Nanobody substitutions against a BrnT family toxin

How does a binder cover a surface where greasy side chains lie among charged ones? Burying nonpolar groups is usually rewarding, but a polar group stripped of water needs a new partner. This site on a BrnT family toxin from Cyanophyceae poses that problem, with aromatic and aliphatic residues on strands and a helix, bordered by loops bearing acids.

Target sequence: MARSRFYLDRLKSTSNVHFPIEMKYQWDNNKATGNLRKHGIDFADAVSIFKDDLAITIFDERFEEERYVTIGIDALGRVLVVVYTVRGDEIRLISARKATRKEQQQYQEG

The starting binder is a 113-residue nanobody: QVQLQESGGGLVQAGGSLRLSCAASGNVRTIAMTGWYRQAPGKEREFVAAIVIPDSTNYADSVKGRFTISRDNAKNTVYLQMNSLKPEDTAVYYCASNFNQYWGQGTQVTVSS

All structures and effects on binding here are computed estimates, untested by experiment. Numbering runs sequentially along each chain and follows no antibody scheme. Substitutions are always in the binder, and each mutant is compared with the parent, the best design up to that point.

Does A32N raise, lower or preserve binding to the target?

Result: It lowers predicted binding. In the binder's CDR1 loop, Ala32 rests against the strand residue Thr57 of the target. Asn keeps that contact, and binder Thr30 gains others, but CDR2 loses several, including the backbone hydrogen bond from Ile53 to target Tyr68. The larger, polar side chain may disturb how the neighboring loop sits.

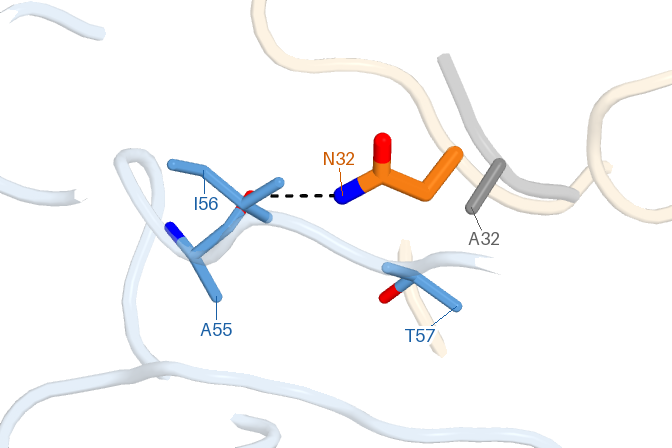
A32N near target Ala55, Ile56 and Thr57, with the old side chain in gray, the new one in orange and target residues in blue. In every panel, a dashed line is a polar contact in that particular model; the text follows the consensus of the predictions, so the two can differ.

With I53P and P54K, does the binder become less sticky?

Result: Yes, it is predicted to be far less sticky. In the parent's CDR2, Ile53 touches target Thr57 and Tyr68, and Pro54 lies against target Phe59. The mutant cannot be placed reliably, so its contacts are unknown. Moving a proline along by one position could reshape the loop, though neither substitution is tested alone.

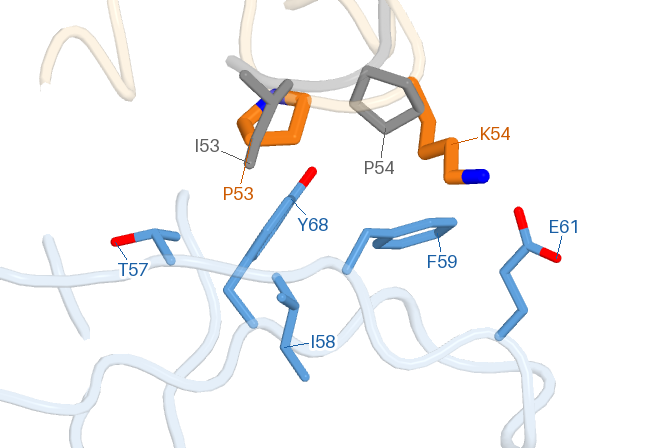
I53P and P54K with target Thr57, Ile58, Phe59, Glu61 and Tyr68.

What's the verdict on P54L with N100G?

Result: Very unfavorable, with much weaker predicted binding. The pair removes the proline facing target Phe59 and the CDR3 asparagine that touches target Met23 and hydrogen-bonds to the backbone of Ile21. No trustworthy complex emerges to explain the loss, but both substitutions could make their loops floppier.

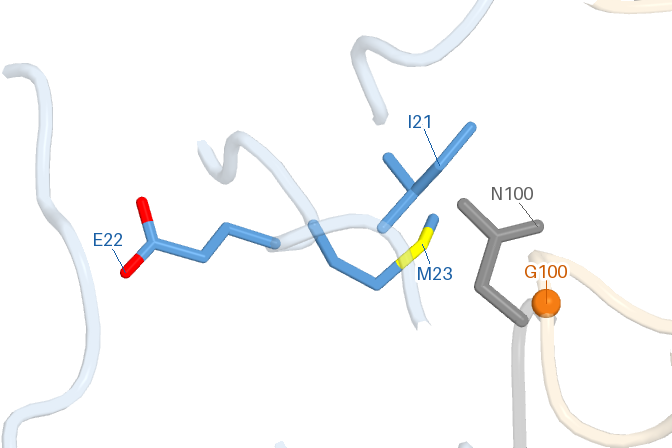
N100G beside target Ile21, Glu22 and Met23.

Is S56K likely to be harmful to binding?

Result: No, it is predicted to be neutral. Ser56 in CDR2 hydrogen-bonds to target Glu66. Lys makes a salt bridge there instead and reaches target Phe59, while binder Val52 loses touch with target Val86. An ion pair must compete with water, so it may be worth little more than the bond it replaces. The parent keeps Ser56.

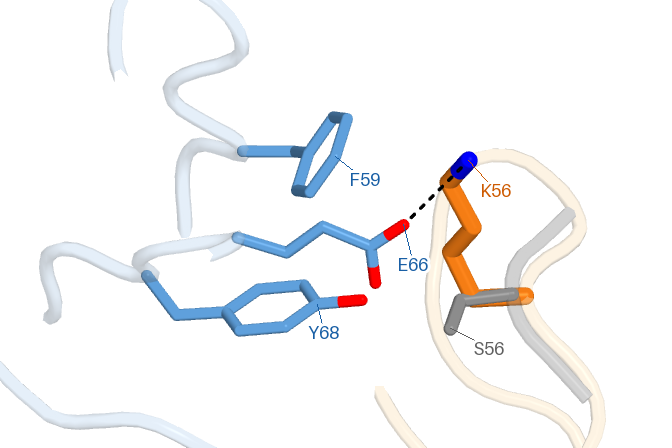
S56K with target Phe59, Glu66 and Tyr68.

Do T30S and F99Y leave the binder better or worse off than the parent?

Result: Better, by prediction. Phe99 in CDR3 sits among target Met23, Phe50, Tyr84 and Ile91. Tyr keeps these neighbors, hydrogen-bonds to Tyr84 and touches Val86, which binder Met33 no longer reaches. In CDR1, Thr30 has no lasting contact and Ser only grazes target Asp53. The contacts point to the tyrosine, but the two effects are not separated. Both substitutions enter the parent.

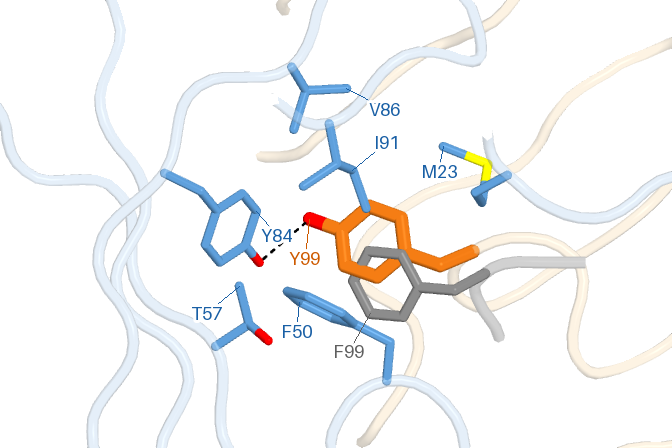
F99Y among target Met23, Phe50, Thr57, Tyr84, Val86 and Ile91.

Does A32S make this a weaker binder?

Result: Yes, far weaker in the model. Ser touches target Thr57 just as Ala does, and binder Met33 regains target Val86, but binder Asn58 and Gln101 lose hydrogen bonds to the backbone of target Gly88 and Lys51. A hydroxyl without a partner may be costly here, although the contacts hardly account for so large a drop.

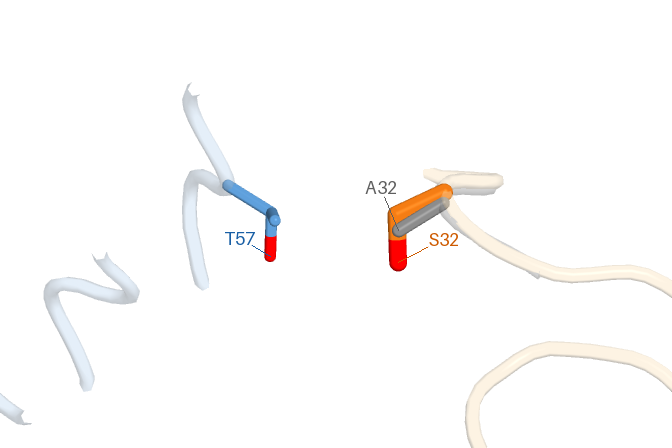
A32S next to target Thr57.

Does combining P54S and N100L raise, lower or preserve binding?

Result: It lowers predicted binding sharply. Ser54 still meets target Phe59 and adds a hydrogen bond to target Tyr68, but binder Ile53 loses its backbone bond to that tyrosine. Leu100 gives up the asparagine's hydrogen bond and lies along target Ile21, Glu22 and Met23. Binder Phe47 also parts from target Asp89. This mutant alone cannot show which substitution is responsible.

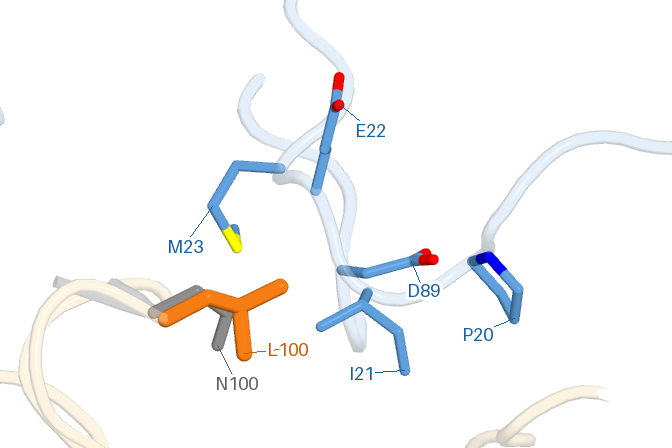
N100L with target Pro20, Ile21, Glu22, Met23 and Asp89.

With M33W and N100L, does the binder become less sticky?

Result: No, it is predicted to become far stickier. In CDR1, Met33 touches only target Met23. Trp keeps that contact, reaches Asp89 and hydrogen-bonds to the backbone of Gly88, a residue that binder Ala50 now meets too. The indole offers both a broad face and an NH donor, which seems to suit this target loop. Leu100 lies along target Ile21 to Met23 as before, suggesting that P54S was the previous mutant's problem. M33W and N100L are carried forward.

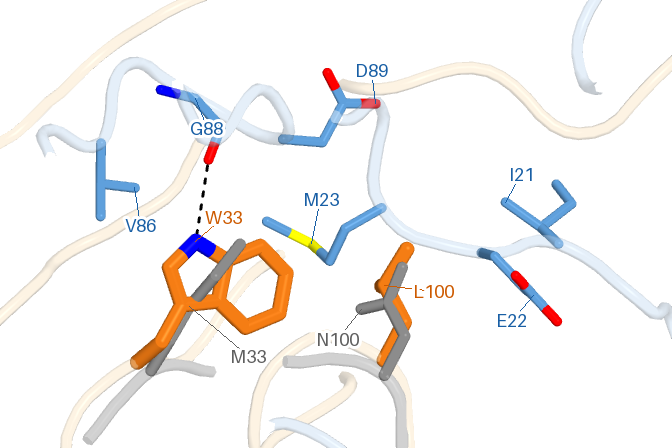
M33W and N100L with target Ile21, Glu22, Met23, Val86, Gly88 and Asp89.

What's the verdict on A32G with P54S?

Result: Unfavorable, with weaker predicted binding. Gly32 lacks the methyl group that touches target Thr57. Ser54 stays near target Phe59 and hydrogen-bonds to Glu66 and Tyr68, yet the backbone bond from binder Ile53 to Tyr68 disappears again. New polar contacts apparently fail to make up for lost packing and a looser backbone.

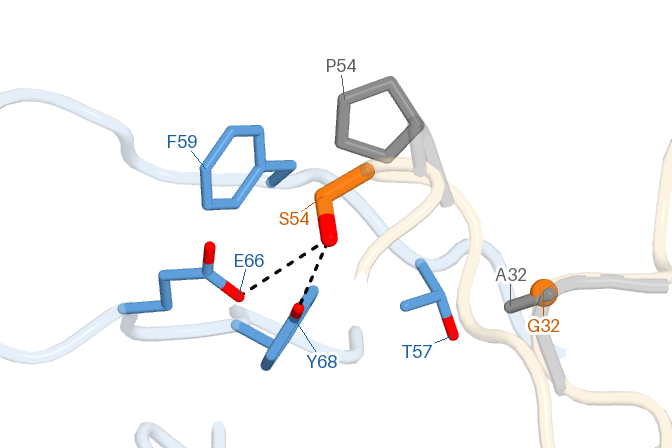
P54S and A32G with target Thr57, Phe59, Glu66 and Tyr68.

Are A50D and P54T likely to be harmful?

Result: Yes, the prediction is that they are very harmful. In the parent's CDR2, Ala50 sits against target Gly88 and Pro54 against target Phe59. The mutant's placement is too uncertain to read contacts from. Asp50 could bring a negative charge near target Asp89, and losing the proline may add to the damage.

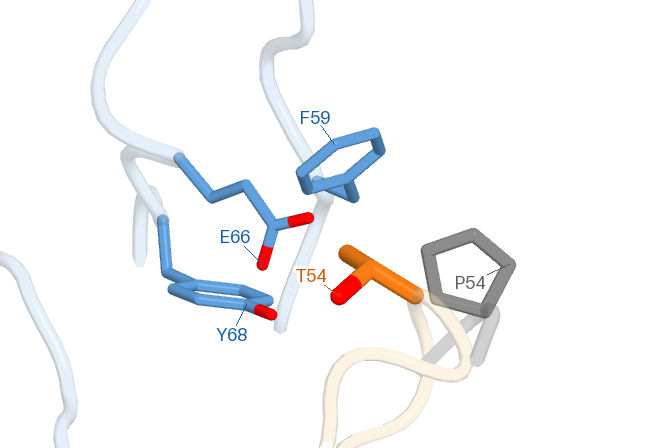
P54T near target Phe59, Glu66 and Tyr68, with the mutant overlaid on the parent's pose.

Do V52T and N58F leave binding better or worse than in the parent?

Result: Much worse, as modeled. Both lie in CDR2. Thr52 keeps the valine's contacts with target Tyr68 and Val86 and adds a hydrogen bond to Tyr68. Phe58 covers target Val86, Arg87 and Gly88 but cannot make the asparagine's bond to the Gly88 backbone. The cost may come from that lost bond, from a hydroxyl in a greasy spot, or from both.

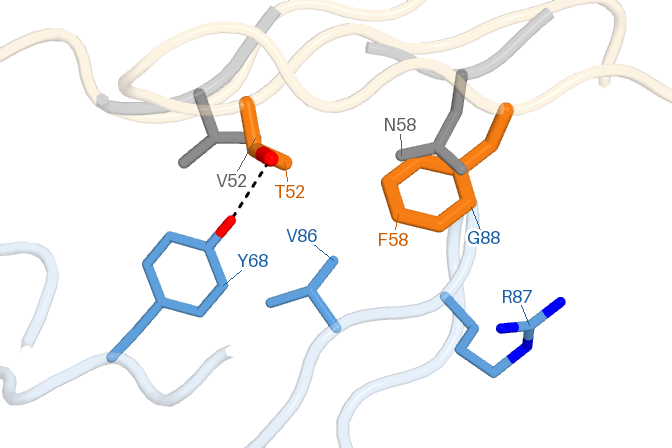
N58F and V52T with target Tyr68, Val86, Arg87 and Gly88.

Do Y99F and L100N make this a weaker binder?

Result: No, predicted binding is about unchanged. Both restore starting residues. Phe99 stays in the hydrophobic cluster, without the bond to target Tyr84 or the contact with Val86, while Asn100 recovers its bond to the backbone of target Ile21. Since this mutant retains Trp33 and matches the parent, the tryptophan probably supplies much of the earlier gain. The parent keeps Tyr99 and Leu100.

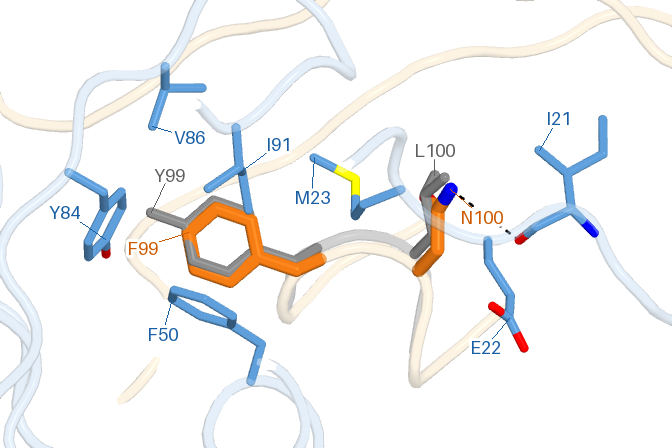
Y99F and L100N with target Ile21, Glu22, Met23, Phe50, Tyr84, Val86 and Ile91.

Does Q101L raise, lower or preserve binding?

Result: It raises predicted binding. Gln101 in CDR3 touches target Lys51, on a helix, and hydrogen-bonds to target Asp53. Leu lies against both without that bond, and binder Ile53 loses contact with target Thr57. Charged residues also have carbon stems, and covering them may be worth more than a hydrogen bond that water can replace. Leu101 joins the parent.

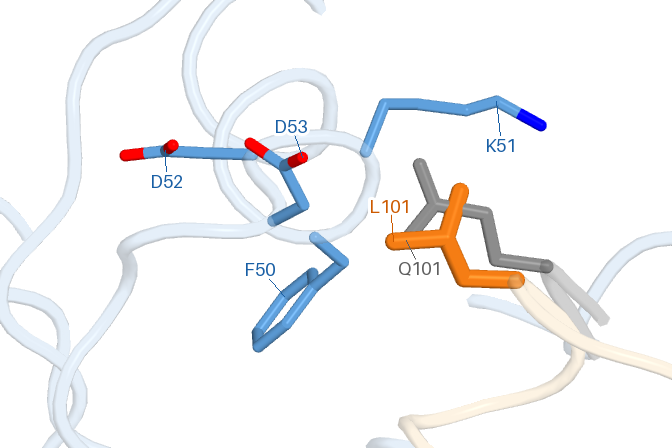
Q101L beside target Phe50, Lys51, Asp52 and Asp53.

With W33P and Y102H, does the binder become less sticky?

Result: Yes, far less sticky by prediction. Pro33 merely brushes target Thr57, abandoning the tryptophan's hold on Met23, Gly88 and Asp89. His102 in CDR3 keeps the tyrosine's contact with target Asp53 and adds a hydrogen bond. The binder shifts, gaining contacts through Arg29 and Ser56, while its framework Tyr37 leaves target Asp89. Losing the indole is the likelier cause, though it is not isolated.

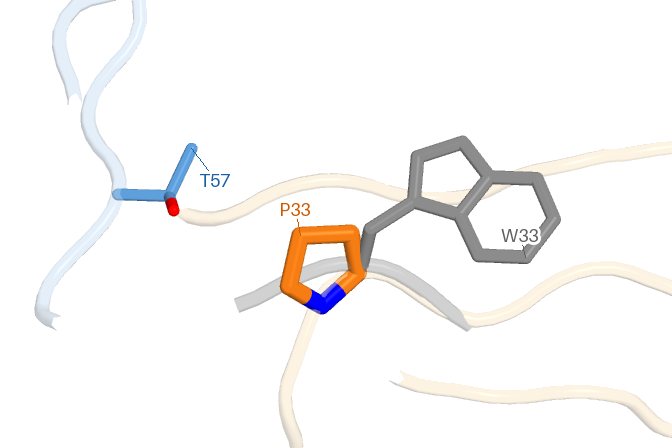
W33P near target Thr57, with the parent overlaid on the mutant's pose.

What's the verdict on W33F with Y99V?

Result: Strongly unfavorable for predicted binding, and the mutant finds no convincing position on the target. Phe33 lacks the NH that could bond to target Gly88, and Val99 is probably too short to span the cluster around target Phe50, Tyr84 and Ile91. Hydrophobicity alone seems insufficient when both side chains shrink.

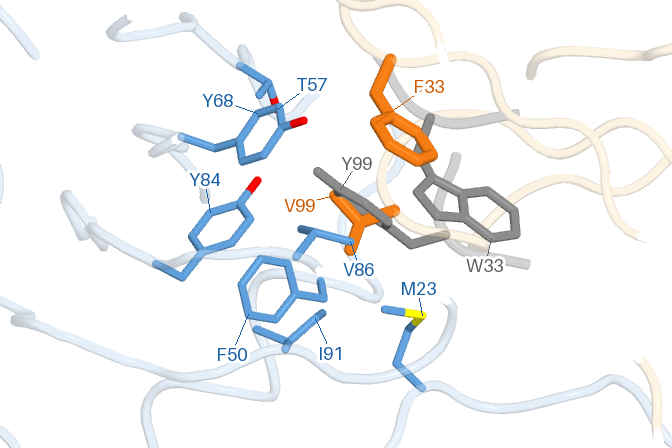
Y99V and W33F with target Met23, Phe50, Thr57, Tyr68, Tyr84, Val86 and Ile91.

Is S30P likely to be harmful to binding?

Result: No, it is expected to be neutral. Neither Ser nor Pro at this CDR1 position holds a steady contact with the target. Binder Val28 and Arg29 now meet target Leu54, without evident benefit, so this stretch appears peripheral. Ser30 stays.

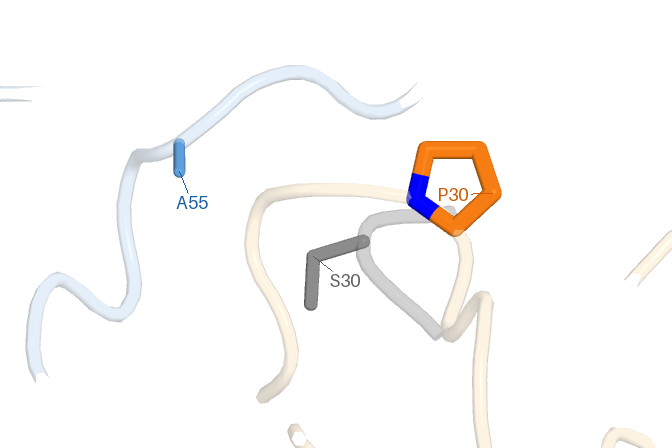
S30P near target Ala55.

Does A32P leave binding better or worse than in the parent?

Result: Neither; predicted binding is about equal. Pro touches target Thr57 as Ala does, and binder Ile53 regains contact with the same threonine. Set beside the Asn and Ser mutants, this suggests that the position prefers a compact, nonpolar side chain. Ala32 stays.

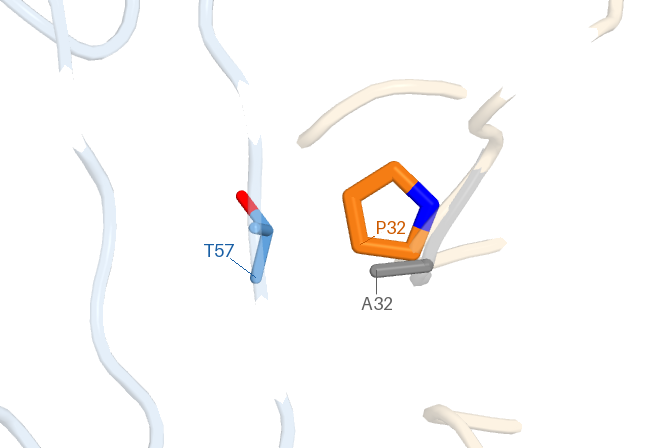
A32P against target Thr57.

Do A32D and L100K make this a weaker binder?

Result: Yes, weaker in the prediction. Asp32 keeps the contact with target Thr57 and hydrogen-bonds to it, and binder Ile53 touches it again. Lys100 leaves the leucine's place along target Ile21 to Met23, meeting Lys51 and forming a backbone-to-backbone bond with Phe50. Partly burying an acid, uncovering that loop or bringing two lysines together could each contribute. The parent is retained.

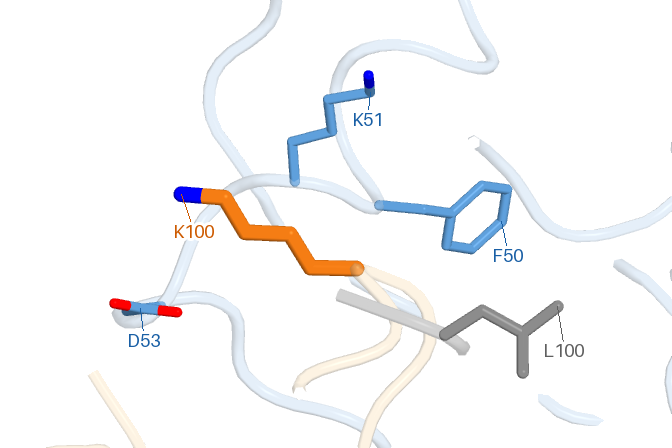
L100K with target Phe50, Lys51 and Asp53, with the parent overlaid on the mutant's pose.

The best design overall carries T30S, M33W, F99Y, N100L and Q101L. It is predicted to bind far better than the starting nanobody, and its interface is modeled with confidence.

Final sequence: QVQLQESGGGLVQAGGSLRLSCAASGNVRSIAWTGWYRQAPGKEREFVAAIVIPDSTNYADSVKGRFTISRDNAKNTVYLQMNSLKPEDTAVYYCASNYLLYWGQGTQVTVSS

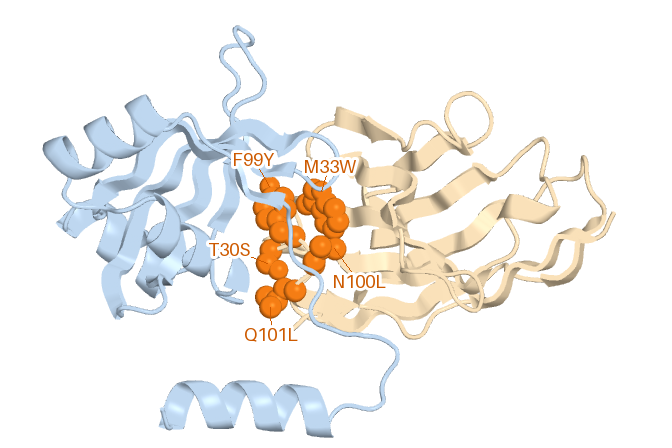
The whole final complex, with the target in pale blue, the binder in pale orange and side chains that differ from the start as orange spheres.

What does this target want from a binder? The predictions favor large aromatics at two central positions: Trp33, which covers target Met23 and bonds to the Gly88 backbone, and Tyr or Phe at 99, in the cluster of target Met23, Phe50, Tyr84 and Ile91. They favor Leu over Gln at 101, against target Lys51 and Asp53, and accept Leu or Asn at 100. Binder position 32 does best with Ala or Pro, while 30 tolerates Pro as well as Ser, and 56 tolerates Lys as well as Ser. Framework Tyr37, Arg45, Phe47, Tyr94 and Trp103 also meet the target, but their preferences are untested.

The predictions also favor keeping the CDR2 residues Ala50, Val52, Ile53, Pro54 and Asn58, which face the target's strands and the Gly88 loop. Every mutant lacking Pro54 fares worse, although each carries a second substitution. The modeled outcomes argue against polar side chains at 32, against shrinking the central aromatics, and against adding a hydrogen bond or salt bridge on the assumption that it must help.